# Side-chain swaps in a nanobody against a Catellatospora dehydrogenase

The target was 2,5-dichloro-2,5-cyclohexadiene-1,4-diol dehydrogenase from Catellatospora, possibly a single domain of it: MMLSGKRVLVFAADERLGGSVARHLARNGAAVWVSGRDEDAVQTLAEKIRADGGEATAASVDPGDRDEVRGHLAEVAATGPIDTVVNVLCLAGTAVGDGVPYHDLDPAALTGALGHVVGAQFLTGAEAARVMLPARRGSIITVATTDGRSGRPHTGALGAIAGALEALTRSMASEYGSSGIRVNHVRTSHSSGPRMYADNALGRAVTADEVAAAITWLACDEAAGVTGQVLEVSGGEHGTTDSVARGRDHHVELDLP

The starting binder was a 121-residue nanobody (VHH): QWQLVESGGGLVQAGGSLRLSCTASGFDFSSYHFGWYRQTAGNEREWVAFILGEGLTLYADSVEGRFTISRDNAKNTVYLQMNSLKPEDTAVYYCAAFDIDPPGPSGKKYWGQGTPVTVSS

The site centred on a helical stretch of the target from Arg66 to Thr79, where the small Ala74 and Ala78 lay among charged residues. Target Arg130, Val131 and Pro134 formed another helical patch, and strands contributed Ala31, Trp33 and Glu55. Numbering is sequential along each chain and follows no antibody scheme.

All interfaces were modelled, and their effects on binding computed rather than measured. Each candidate was made from and compared with the reference, the best design so far, initially the starting nanobody.

## F98M

The F98M candidate was a far poorer predicted binder. In the reference, Phe98 of the binder's CDR3 loop rested against target Ala78 and Thr79; with methionine, no reliable complex emerged. A flexible chain may cover this patch less well than a flat ring.

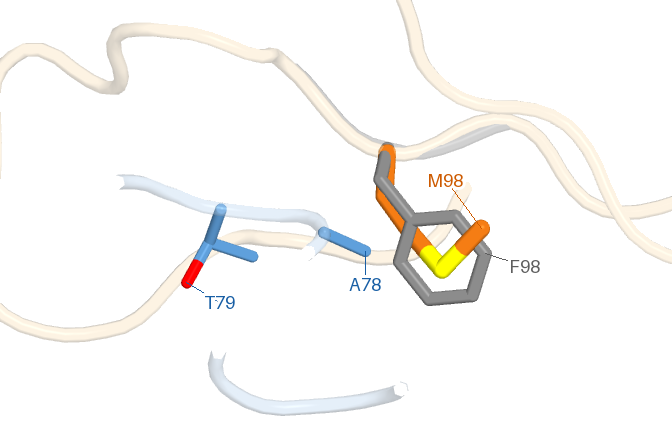
F98M laid onto the reference pose near target Ala78 and Thr79, with the old side chain gray, the new one orange and target residues blue. In every panel, a dashed line is a polar contact in that particular model; the text counts only contacts that most of the models share.

## P103E and K109M

Together, P103E and K109M in CDR3 were predicted to be very harmful. Binder Pro103 had no persistent target contact, whereas Lys109 formed a salt bridge with target Glu75. Losing that charge pair could explain the candidate's uncertain placement, but so could removing a proline that shaped the loop.

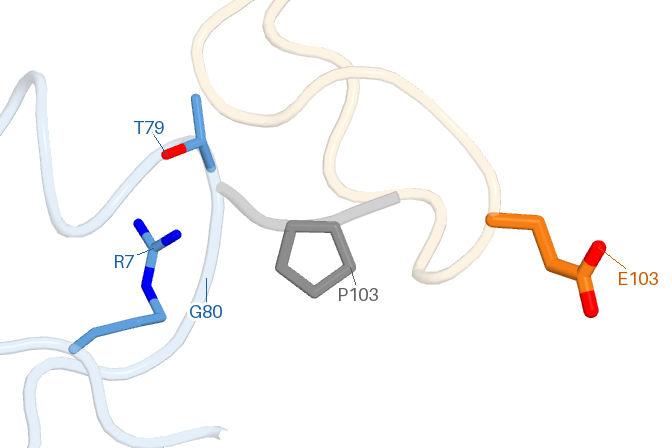
P103E laid onto the reference pose, with target Arg7, Thr79 and Gly80.

## L52Y and F98I

Combining L52Y with F98I gave a much poorer predicted binder. Leu52 in CDR2 and Phe98 had both leaned on target Ala78, and their replacements yielded no dependable arrangement. One swap added bulk and the other removed a ring, but their effects could not be separated.

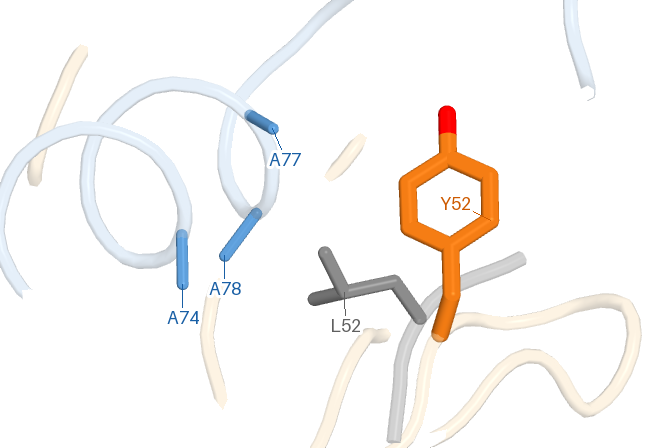
L52Y superimposed on the reference pose, with target Ala74, Ala77 and Ala78.

## Y59N

The CDR2 swap Y59N was predicted to be strongly harmful. Binder Tyr59 had hydrogen-bonded to target Arg70 through its backbone, which asparagine shares. The contacts therefore did not explain why this candidate could not be placed reliably.

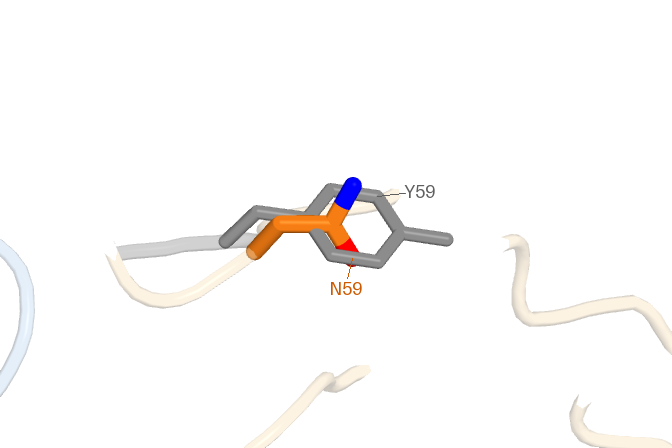
Y59N, with no target residue close enough to be drawn.

## L52M

L52M alone produced a far poorer predicted binder. Binder Leu52 had met target Ala78, while methionine left the complex ill-defined. Both side chains are nonpolar and similar in size, suggesting that leucine's branched shape mattered.

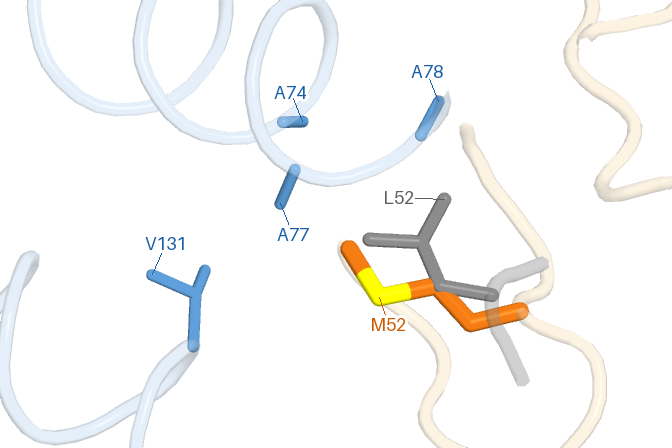
L52M beside target Ala74, Ala77, Ala78 and Val131.

## F98R

Predicted binding was much poorer with F98R. No trustworthy contacts replaced those of the ring with target Ala78 and Thr79. Arginine is flexible and costly to bury, so it probably suited their methyl groups badly, despite the acidic target Glu75 nearby.

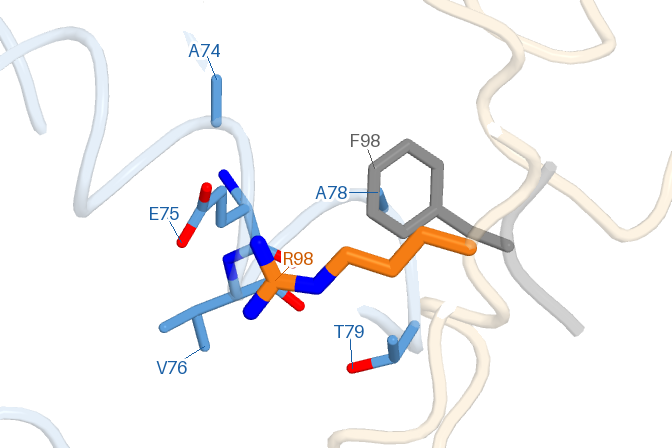
F98R laid onto the reference pose, with target Ala74, Glu75, Ala78 and Thr79.

## L52F

L52F was predicted to be very harmful. The nanobody, previously touching target Ala78 through Leu52, lacked a well-defined position. Alongside the methionine and tyrosine candidates, this suggested a space that fitted leucine better than longer or bulkier groups.

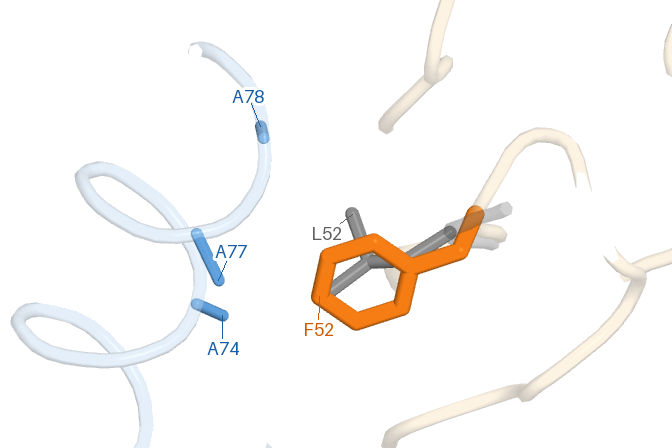
L52F overlaid on the reference pose, with target Ala74, Ala77 and Ala78.

## F98T and S106L

The candidate carrying F98T and S106L was a far poorer predicted binder. In CDR3, Phe98 had covered target Ala78 and Thr79, while Ser106 only grazed target Thr57. The new contacts were uncertain. Loss of the ring fitted the earlier results, although S106L may have contributed.

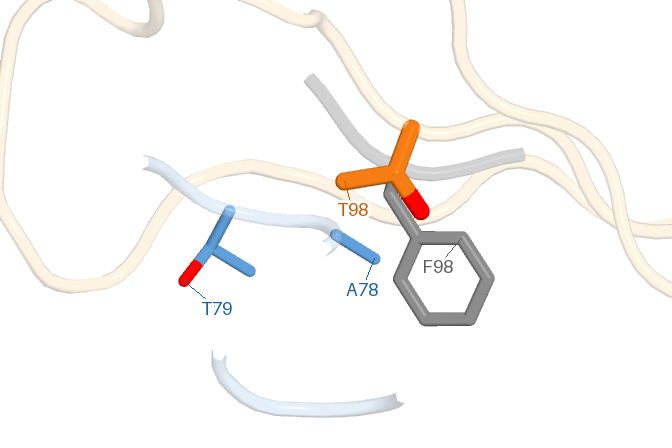
F98T beside target Ala78 and Thr79.

## F50N and L56E

The paired CDR2 swaps F50N and L56E were predicted to be highly harmful. Binder Phe50 had lain against target Ala74 and Glu75, and Leu56 against target Val131 and Pro134. No convincing interface remained. Polar replacements plausibly disrupted this packing, though neither could be blamed individually.

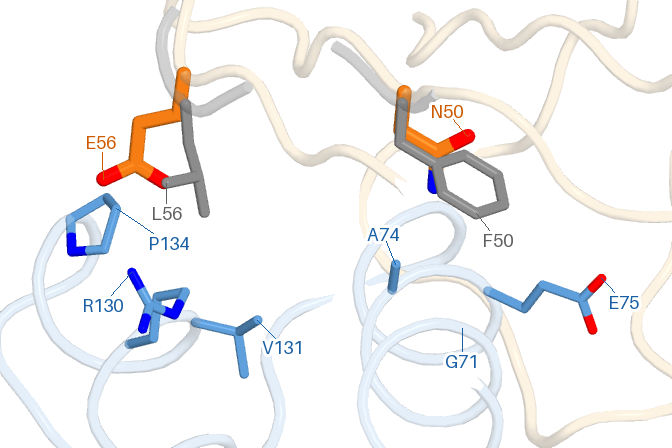
F50N and L56E laid onto the reference pose, with target Ala74, Glu75, Val131 and Pro134.

## L56F and G107N

With L56F and G107N, the nanobody became a much poorer predicted binder. Leu56 had contacted target Val131 and Pro134, and Gly107 in CDR3 had brushed target Thr79; the candidate's placement was unreliable. The ring may have been too bulky, or the loop may have needed glycine's flexibility.

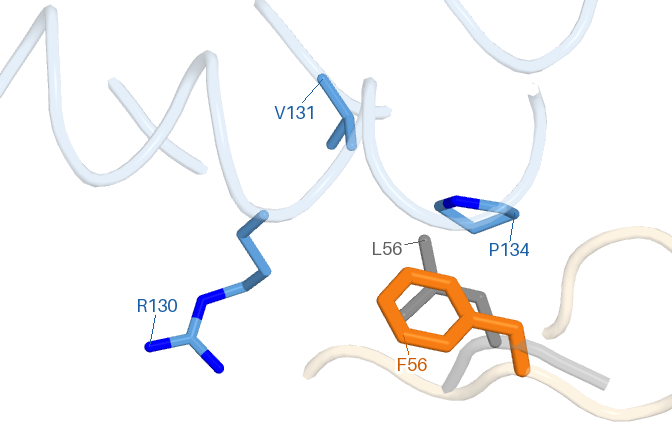
L56F near target Arg130, Val131 and Pro134.

## L56D

On its own, L56D was predicted to be severely harmful. Leucine's contact with target Val131 and Pro134 gave way to an unresolved interface. A short, charged side chain was probably a poor match for that nonpolar patch, even with target Arg130 close by.

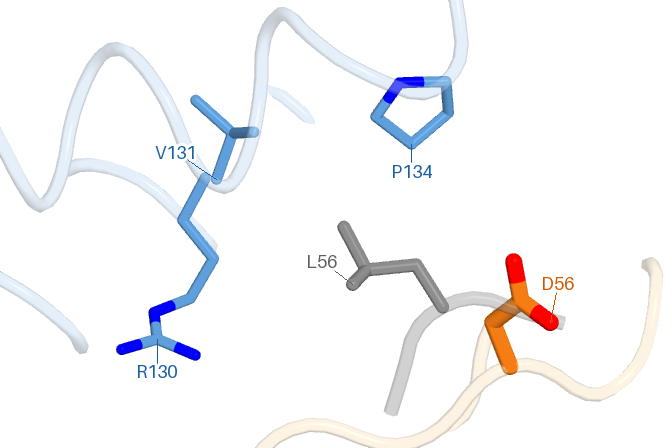
L56D near target Arg130, Val131 and Pro134.

## L58G

L58G made a far poorer predicted binder, so the starting design remained the reference. Leu58 in CDR2 had nestled against target Arg70, Ala74 and Arg130, whereas glycine gave no credible complex. Removing the side chain likely left a gap and may have loosened the backbone.

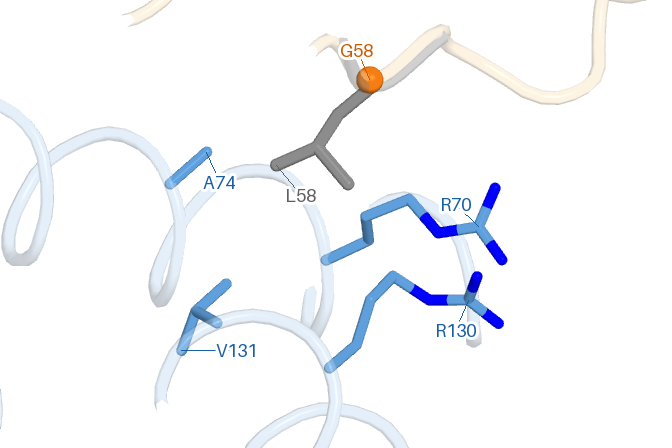
L58G superimposed on the reference pose, with target Arg70, Ala74, Arg130 and Val131.

## L58I

L58I made a far better predicted binder, which became the reference. Binder Ile58 kept contact with target Arg70 and Ala74, but not Arg130. Elsewhere, binder His33 gained a hydrogen bond to the backbone of target Ala78, and binder Trp47 gained packing against target Asp67. Isoleucine retains leucine's nonpolar bulk but branches nearer the backbone, which may have let the whole face settle more closely.

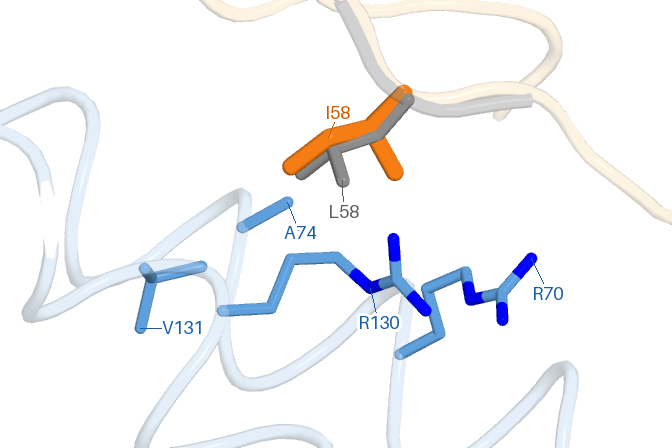
L58I among target Arg70, Ala74, Arg130 and Val131.

## H33N and P102E

Added to L58I, the swaps H33N and P102E were predicted to be very helpful, and both were kept. In CDR1, Asn33 preserved histidine's packing on target Ala78 and the hydrogen bond to its backbone. In CDR3, Glu102 lightly touched target Thr79, where Pro102 had made no lasting contact. Binder Ile58 also reached target Arg130. A more compact hydrogen-bond donor or an altered loop could have helped, but these modest contact changes did not clearly explain so large a gain, and neither swap was tested alone.

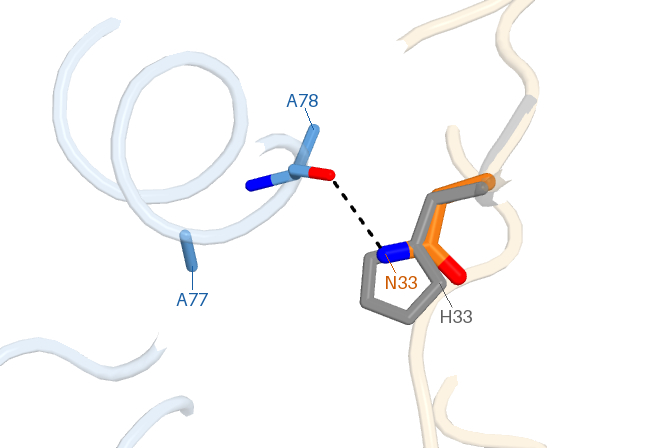
H33N beside target Ala77 and Ala78.

## The design with H33N, L58I and P102E

The best design overall carried these three swaps. It was a far better predicted binder than the start, with a confidently modelled interface.

Its sequence was: QWQLVESGGGLVQAGGSLRLSCTASGFDFSSYNFGWYRQTAGNEREWVAFILGEGLTIYADSVEGRFTISRDNAKNTVYLQMNSLKPEDTAVYYCAAFDIDEPGPSGKKYWGQGTPVTVSS

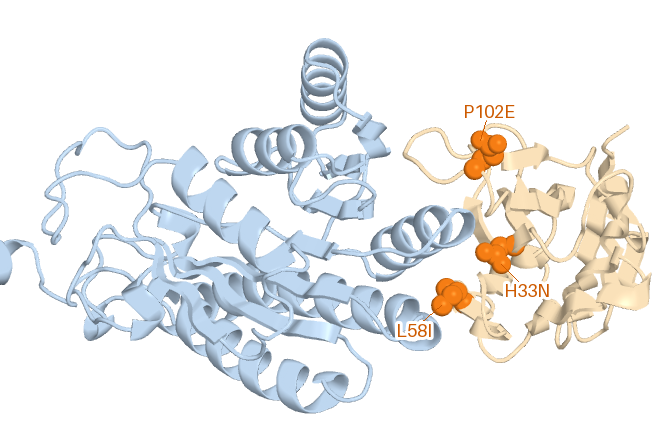
The whole final complex, with the target pale blue, the binder pale orange and side chains differing from the start as orange spheres.

## What the predictions favored

The predictions favored closely fitted nonpolar side chains on the binder: an aromatic Phe98 over target Ala78 and Thr79, Leu52 against target Ala74 and Ala78, Leu56 on target Val131 and Pro134, and isoleucine in preference to leucine at position 58. Binder Phe50 and Pro105 added packing, though their individual importance was untested.

Polar contacts surrounded this core. Binder Asn33 and Trp47 hydrogen-bonded to the target backbone, binder Tyr37 and Lys109 engaged target Glu75, and the acidic framework residues Asp61 and Glu64 faced the target's basic patch at Arg66 and Arg70.

The predictions argued against replacing binder Phe98 or Tyr59, lengthening or enlarging Leu52, placing an acid at position 56, or stripping the side chain from position 58. Hydrophobicity alone appeared insufficient: against this alanine-rich surface, the predictions favored nonpolar groups of a particular size and shape.